The target is a bacterial heavy-metal-associated domain-containing protein.

Target sequence: MKENNISRYAEKKENALMETVVLKVSGMETEKDPKKVRRAAKQFEGVSKVTVNQETGEVEVGFEPPATLNVIKLAIEEEGFTVSE

Starting nanobody, numbered sequentially along its chain: QVQLVESGGGLVQAGGSLRLSCVVSGSDISNYFMGWYRQAPGKQRELVAAIFRRGSLYYVDSVKGRFTISKDNAKKTVYLQMNSLKPEDTADYFCNLDNLEGSRLVVWGQGTQVTVSS

Predicted starting complex, target first:
Amino acid sequence: MKENNISRYAEKKENALMETVVLKVSGMETEKDPKKVRRAAKQFEGVSKVTVNQETGEVEVGFEPPATLNVIKLAIEEEGFTVSE
Amino acid sequence: QVQLVESGGGLVQAGGSLRLSCVVSGSDISNYFMGWYRQAPGKQRELVAAIFRRGSLYYVDSVKGRFTISKDNAKKTVYLQMNSLKPEDTADYFCNLDNLEGSRLVVWGQGTQVTVSS
């Protein structure tokens, strides 16, 4: 019998669900603002990584269900920042 | 101790409507994230609708225009009005409260089942 196909499907499914996206966030004017952005994005189950570059406004987010990009964007905006892209 | 109790689920024909309620005890709800999640058998749980603490509303694309989230702070109750129901909306629906503070509080209800027949 060939190797277990279930293992291959599981790996393929996990890779297909995981996303990494770079958001452009403006309004991070104080040194405390990167932390506010990180907390907002990480509040959802499924968010695994948030990296904030305050100089460029780039926020890298790694996530999988049940988190969605739309809810992460809204959470950041709820804290008073502007999210493009 | 904070507890969330969902109600209002049931069996309904496609095109029908249901209103879910989530009653919170042991806390106010006025300054918290309140969300409705759903999970169908064999599927990942998904956020369906939410009211953020400052009043912003979120809806997953598949329910926009059909579902409306609202809350009544005096009754400590969060609602999900579900119109134009489809079989694809069949799931267990869960209410969630999150205070998103340094001393983090996250509470889930036990769920209420919604079944939409064709």
């Amino acid at each position: 019998m060939k190797e277990n196909n279930i293992s291959r499907y599981a790996e393929k499914k996990e890779n297909a669900l995981m996303e990494t996206v770079v958001l452009k966030v403006s309004g991070m004017e104080t040194e405390k603002d990167p932390k506010k952005v990180r907390r907002a994005a990480k509040q959802f189950e499924g968010v695994s990584k948030v990296t904030v570059n305050q100089e460029t406004g780039e926020v890298e987010v790694g996530f999988e269900p049940p988190a969605t990009l739309n809810v992460i964007k809204l959470a950041i905006e709820e804290e008073g920042f502007t999210v493009s892209e | 101790q904070v507890q969330l109790v969902e109600s209002g689920g049931g069996l309904v024909q496609a095109g029908g409507s249901l209103r879910l309620s989530c009653v919170v005890s042991g806390s106010d709800i006025s300054n918290y994230f309140m969300g409705w999640y759903r999970q169908a058998p064999g599927k990942q749980r998904e956020l369906v609708a939410a009211i953020f603490r400052r009043g912003s509303l979120y809806y997953v694309d598949s329910v926009k225009g059909r579902f409306t989230i609202s809350k009544d702070n005096a009754k400590k109750t969060v609602y999900l009005q579900m119109n134009s129901l489809k079989p694809e909306d069949t799931a267990d629906y869960f209410c969630n409260l999150d205070n998103l503070e340094g001393s983090r509080l996250v509470v889930w209800g036990q769920g209420t089942q919604v079944t939409v027949s064709s």

All structures and outcomes here come from computation rather than measurement.

Q: The binder's Leu100, in CDR3, rests against target Gln43 and hydrogen-bonds through its backbone to target Arg39. Assume Leu100→Ile is introduced. Is binding predicted to drop?

A: No, it is predicted to rise, and the replacement enters the parent sequence. Ile100 keeps the backbone bond and lies against target Arg39, Ala40 and Glu79, while framework Tyr37 gains contact with target Glu45. Branching nearer the backbone probably fits this helical surface better.

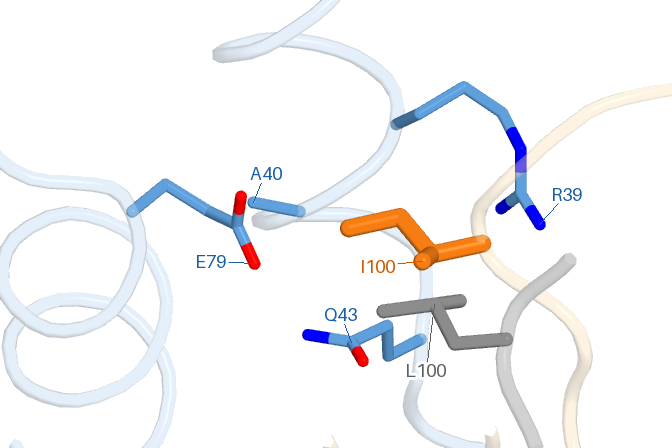
Leu100→Ile, with the old side chain gray, the new one orange, and target Arg39, Ala40, Gln43 and Glu79 blue. The close-ups each come from a single predicted structure, whose polar contacts are dashed; some don't hold up in repeat predictions, and the text doesn't count them.

Q: Ile100 now touches target Arg39, Ala40 and Glu79. Would an Ile100→Phe variant outcompete the parent sequence?

A: No, it is expected to lose. Phe100 meets target Gln43 and Phe44 instead, giving up the backbone bond to Arg39. The ring may be too bulky for isoleucine's niche.

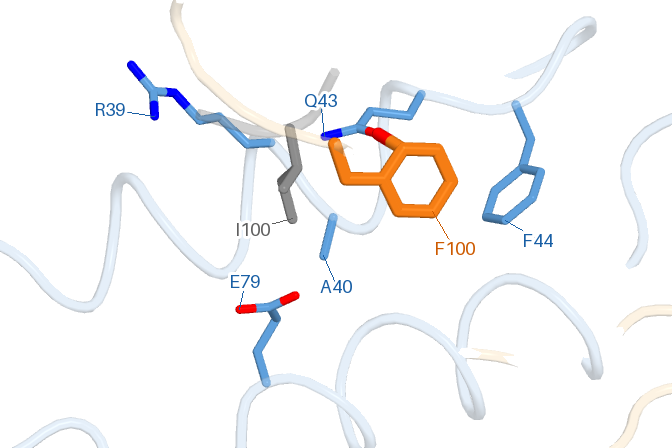
Ile100→Phe among target Arg39, Ala40, Gln43, Phe44 and Glu79.

Q: Arg54, in CDR2, leans on target Glu78 and forms a backbone hydrogen bond to it. What does Arg54→Lys do to complex formation?

A: It is predicted to leave it about the same, so Arg54 stays. Lysine preserves both contacts, suggesting that another long, positive side chain suffices beside this glutamate.

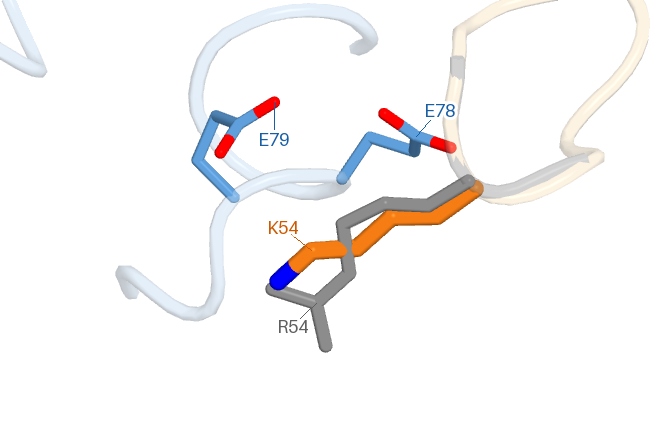
Arg54→Lys beside target Glu78 and Glu79.

Q: Leu57, in CDR2, only grazes target Leu74. Is binding enhanced by Leu57→His?

A: No, predicted binding is essentially unaltered, and Leu57 remains. Histidine finds no lasting partner, and there was probably little to lose here.

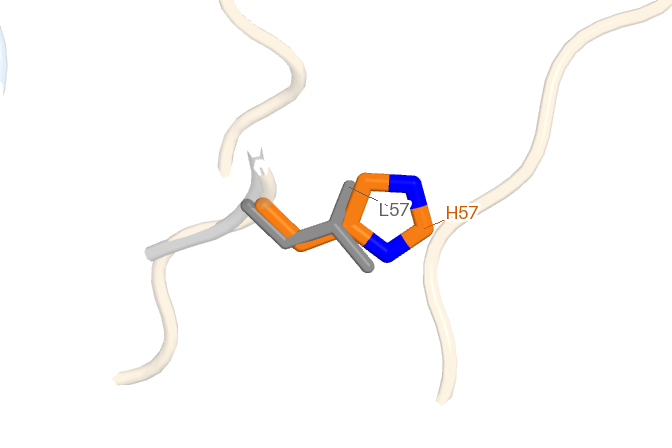
Leu57→His, with no target residue near enough to draw.

Q: In CDR2, Ser56 touches target Glu78 and bonds to it through the backbone, while Tyr58 covers target Val71 and Leu74. Given Ser56→Asp/Tyr58→Val, is binding predicted to drop?

A: Yes, it is predicted to drop sharply, and the pair is discarded. The complex cannot be modelled reliably. Aspartate may repel Glu78 and valine may fall short of the hydrophobic patch, but this round cannot separate the two.

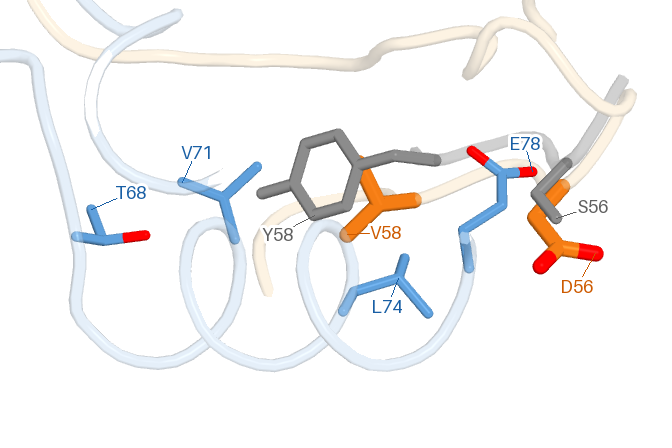
Ser56→Asp/Tyr58→Val with target Thr68, Val71, Leu74 and Glu78.

Q: Arg53, in CDR2, forms a salt bridge with target Glu79, and Glu101, in CDR3, brushes target Arg39. Would Arg53→Ile/Glu101→Asp outcompete the parent sequence?

A: No, it is expected to lose by a wide margin. No dependable binding arrangement emerges. Removing the salt bridge is a plausible cause, though shortening the binder's Glu101 could contribute.

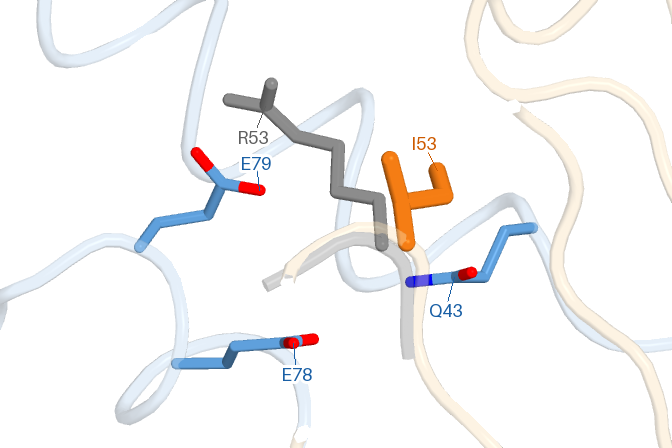
Arg53→Ile near target Gln43, Glu78 and Glu79.

Q: Arg104, in CDR3, hydrogen-bonds to the backbone of target Lys42 and sits near the like charge of target Arg39. Predict the effect of Arg104→Ser on complex formation.

A: Complex formation is predicted to be strongly disfavoured, so Arg104 stays. Serine makes no persistent contact, and binder Tyr37 loses target Glu45 and Pro66. Whatever repulsion is relieved, the long, positive side chain apparently offers more than it costs.

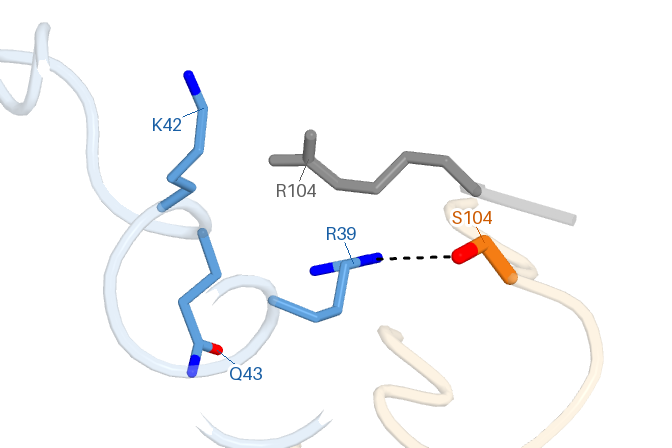
Arg104→Ser with target Arg39, Lys42 and Gln43.

Q: The binder's Ser56 sits against target Glu78, bonding to it through the backbone. Does Ser56→His enhance binding?

A: No, modelled binding is diminished, and serine is retained. Histidine still touches and hydrogen-bonds to Glu78, but the backbone bond disappears. A small residue probably lets the loop's backbone approach the carboxylate.

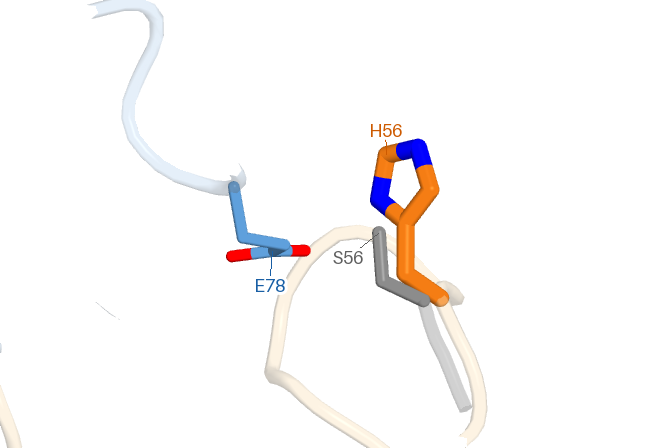
Ser56→His beside target Glu78.

Q: The binder's Leu57 skims target Leu74, and its Ile100 contacts target Arg39, Ala40 and Glu79. Assume Leu57→Ser/Ile100→Pro is introduced. Is binding predicted to drop?

A: Yes, it is predicted to drop, and neither is kept. Ser57 has no stable partner, while Pro100 touches target Arg39, Lys42 and Gln43. Backbone bonds from binder positions 99 and 100 to Arg39 vanish. Proline's constrained backbone may be responsible, although it is not tested alone.

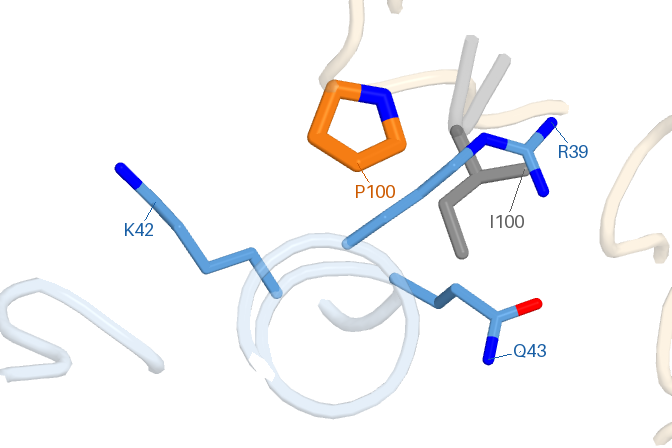
Ile100→Pro with target Arg39, Lys42 and Gln43, the old binder laid onto the new pose.

Q: Asp98, in CDR3, rests against target Gln43. Would Asp98→Asn outcompete the parent sequence?

A: Yes, the prediction is that it would, and Asn98 joins Ile100 in the parent sequence. It keeps the contact and adds a hydrogen bond to the backbone of Gln43. An amide can donate to a carbonyl where a carboxylate cannot, which may outweigh binder Tyr37 letting go of target Glu45.

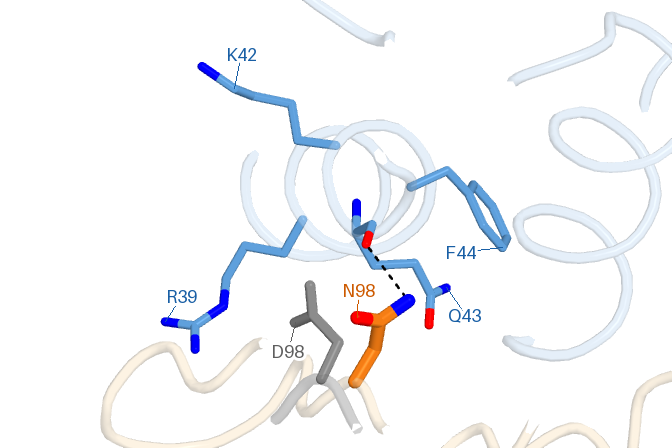
Asp98→Asn among target Arg39, Lys42, Gln43 and Phe44.

Q: The binder's Arg54 lies along target Glu78 and makes a backbone bond to it. Predict how Arg54→Asp affects complex formation.

A: It is predicted to be heavily disfavoured, and the replacement is dropped. Asp54 keeps those contacts but brings negative charge beside Glu78, and binder Gly55 and Ser56 lose their backbone bonds to that residue. Repulsion would explain why lysine is tolerated and aspartate is not.

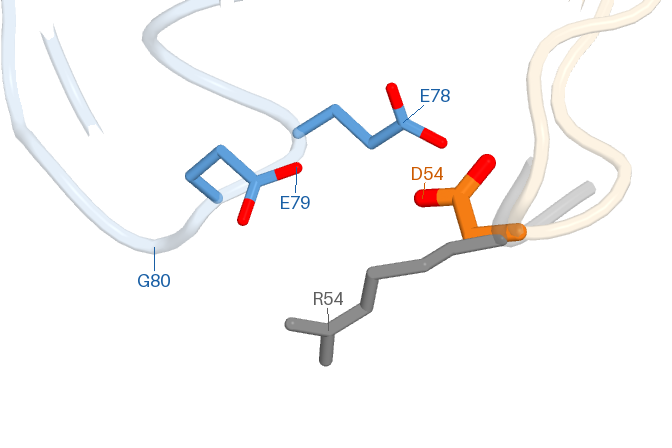
Arg54→Asp beside target Glu78, Glu79 and Gly80.

Q: Phe33, in CDR1, meets target Phe44. Is binding enhanced by Phe33→Ser?

A: No, computed binding hardly changes, so Phe33 stays. Serine hydrogen-bonds to target Gln43 and framework Leu47 takes up contact with Phe44, although binder Ile100 loses its backbone bond. The gains and losses seem to cancel.

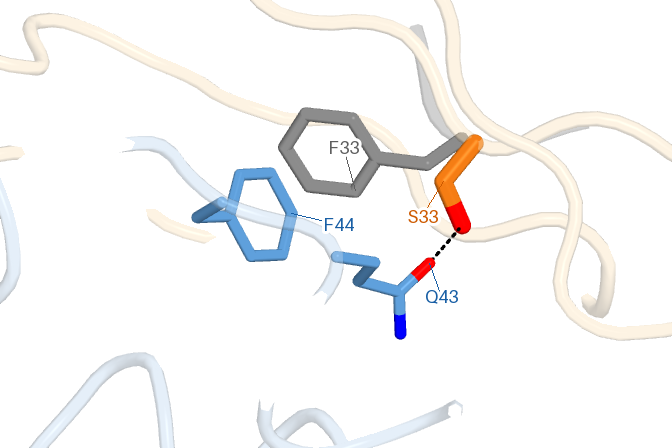
Phe33→Ser with target Gln43 and Phe44.

Q: Phe52, in CDR2, nestles among target Phe44, Leu74, Ala75 and Glu78. With Phe52→Met, is binding predicted to drop?

A: No, it is predicted to stay level, and the parent sequence stands. Methionine reaches all of these except Ala75, so its flexible, nonpolar chain probably fills much of the ring's space.

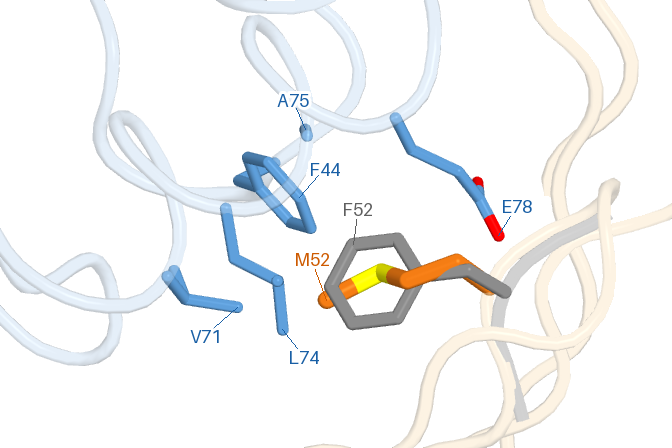
Phe52→Met among target Phe44, Val71, Leu74, Ala75 and Glu78.

Q: The binder's Arg53 pairs with target Glu79 and makes a backbone bond to target Glu78, while Gly102, in CDR3, makes one to target Arg39. Would Arg53→Tyr/Gly102→Glu outcompete the parent sequence?

A: No, it is predicted to lose. Tyr53 keeps only the backbone bond. Glu102 forms a salt bridge with Arg39, but binder positions 100 and 102 lose their backbone bonds to it. The new bridge apparently cannot repay the losses, though neither replacement can be blamed alone.

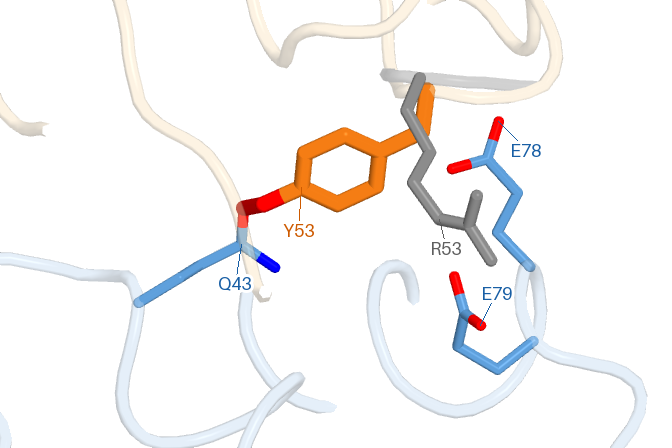
Arg53→Tyr near target Gln43, Glu78 and Glu79.

Q: The binder's Phe52 touches target Phe44, Leu74, Ala75 and Glu78, and its Arg54 also holds Glu78. Predict the effect of Phe52→Leu/Arg54→Trp on complex formation.

A: Complex formation is predicted to be disfavoured, and both are set aside. Leu52 misses Phe44, Trp54 keeps Glu78 and hydrogen-bonds to target Glu79, and binder Ile100 loses target Ala40 and Glu79. Shorter reach at 52, lost charge at 54, or both may be responsible.

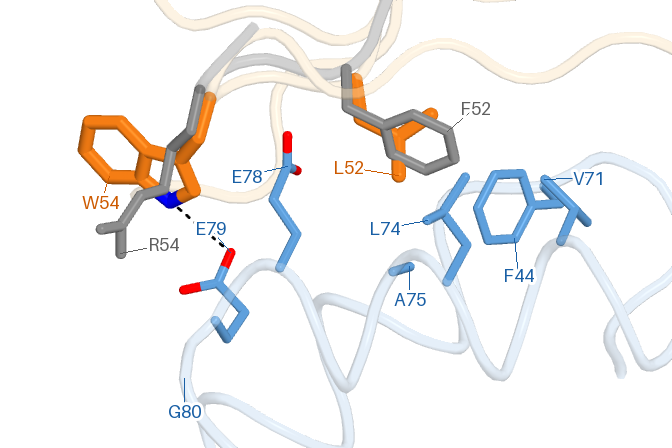
Phe52→Leu/Arg54→Trp with target Phe44, Leu74, Ala75, Glu78 and Glu79.

Q: The binder's Phe33 still lies against target Phe44. Does Phe33→Trp enhance binding?

A: No, predicted binding is diminished, and Phe33 remains. Tryptophan touches target Gln43 as well as Phe44, but binder Ile100 loses Gln43 and framework Gln44 loses target Pro65. The larger ring may disturb the fit elsewhere.

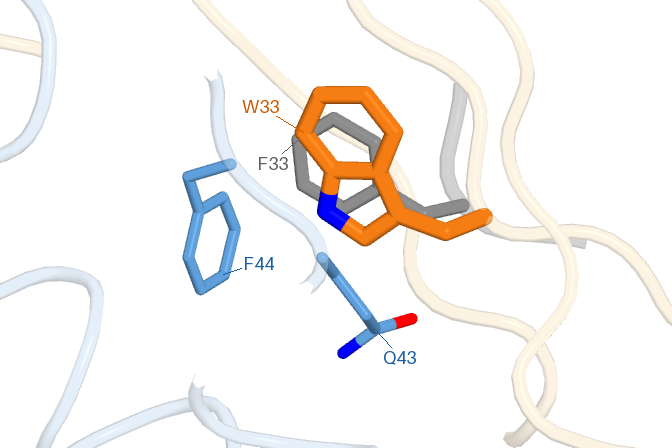
Phe33→Trp beside target Gln43 and Phe44.

Q: Assume instead Phe33→Tyr, at the same contact with target Phe44. Is binding predicted to drop?

A: No, it is predicted to hold level, leaving the parent sequence unchanged. Tyrosine touches target Gln43 and Phe44, and the binder shifts, bringing its Tyr37 to target Glu45 and its Arg54 near the like charge of target Lys36. These effects may offset one another.

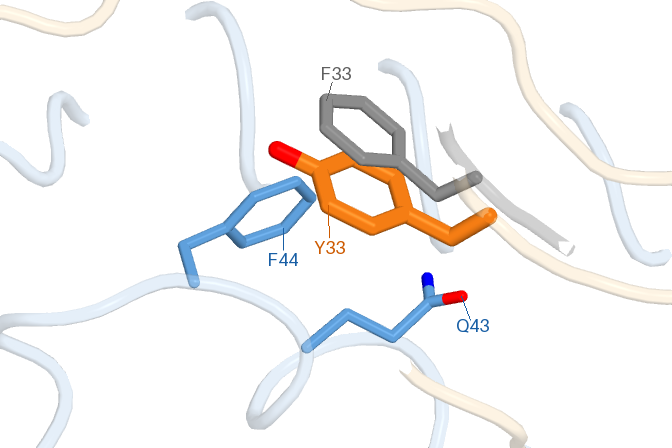
Phe33→Tyr beside target Gln43 and Phe44.

Q: The binder's Gly102 makes a backbone bond to target Arg39, and its Arg104 bonds to the backbone of target Lys42 and Gln43. Would Gly102→Ser/Arg104→Lys outcompete the parent sequence?

A: Plausibly not; they are predicted to be evenly matched, and neither replacement is kept. Neither new residue holds the target steadily, and binder Glu101 takes over from Ile100 in bonding to Arg39. Set against serine at 104, this hints that length or charge matters more there than hydrogen bonds, though the contacts do not show why.

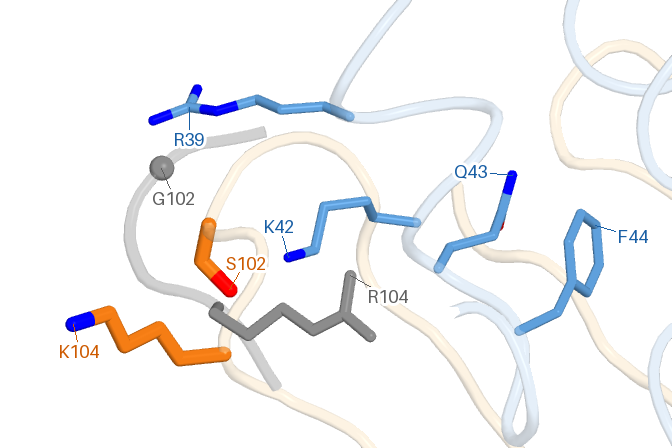
Gly102→Ser/Arg104→Lys with target Arg39, Lys42, Gln43 and Phe44.

Q: The binder's Tyr58 covers target Val71 and Leu74, while Asn99, in CDR3, now has no lasting contact. Predict the effect of Tyr58→Leu/Asn99→Ser on complex formation.

A: Complex formation is predicted to be favoured, and both are adopted. Leu58 keeps tyrosine's partners, and Ser99 just reaches target Gln43. Binder Phe33 and Phe52 gain Val71 and binder Ser56 gains Leu74, though Phe52 leaves target Phe44. The smaller leucine may let its neighbours settle onto the helix, but Ser99 could share the credit.

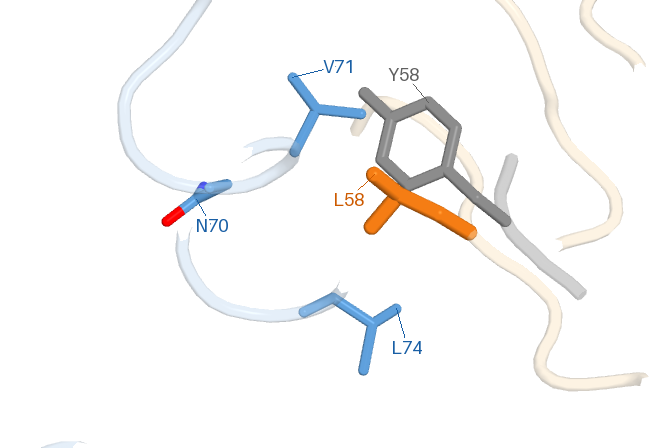
Tyr58→Leu with target Asn70, Val71 and Leu74.

The best design carries Tyr58→Leu/Asp98→Asn/Asn99→Ser/Leu100→Ile. It is predicted to bind far better than the starting nanobody, through a confidently modelled interface.

Final sequence: QVQLVESGGGLVQAGGSLRLSCVVSGSDISNYFMGWYRQAPGKQRELVAAIFRRGSLLYVDSVKGRFTISKDNAKKTVYLQMNSLKPEDTADYFCNLNSIEGSRLVVWGQGTQVTVSS

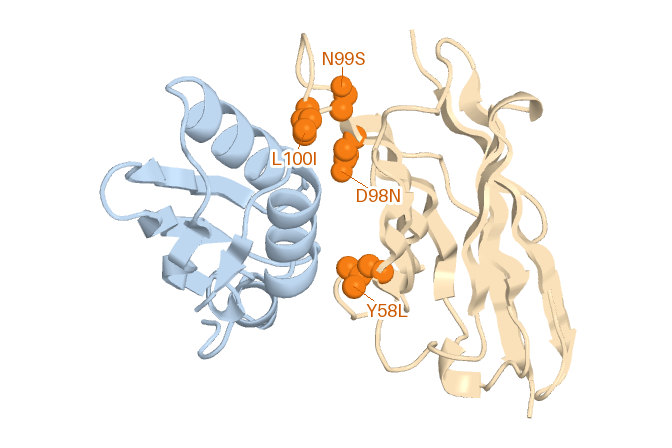
The whole final complex, with the target pale blue, the binder pale orange and the side chains that differ from the start as orange spheres.

The predictions favour a binder whose CDR2 meets target Glu78 and Glu79 with positive side chains and backbone hydrogen bonds from positions 53 to 56. That means arginine at 53, arginine or lysine at 54, and a small serine at 56. The neighbouring patch of target Val71, Leu74 and Ala75 suits nonpolar residues: phenylalanine or methionine at 52, and leucine at 58, tested only alongside Ser99. Position 33, facing target Phe44, accepts phenylalanine, tyrosine or serine.

In CDR3, they favour isoleucine at 100 against target Arg39 and Ala40, asparagine at 98 for the backbone of target Gln43, and probably a long, positive residue at 104, although it makes no steady contact in the final complex. The framework completes the interface, with binder Tyr37, Gln44, Arg45 and Trp108 around target Glu45, Pro65 and Pro66.

The predictions argue against acidic residues beside target Glu78, serine at 104, and added bulk in the form of tryptophan at 33, histidine at 56 or phenylalanine at 100. Proline at 100 and removal of the binder's Arg53 also look unfavourable, though that evidence comes only from paired replacements.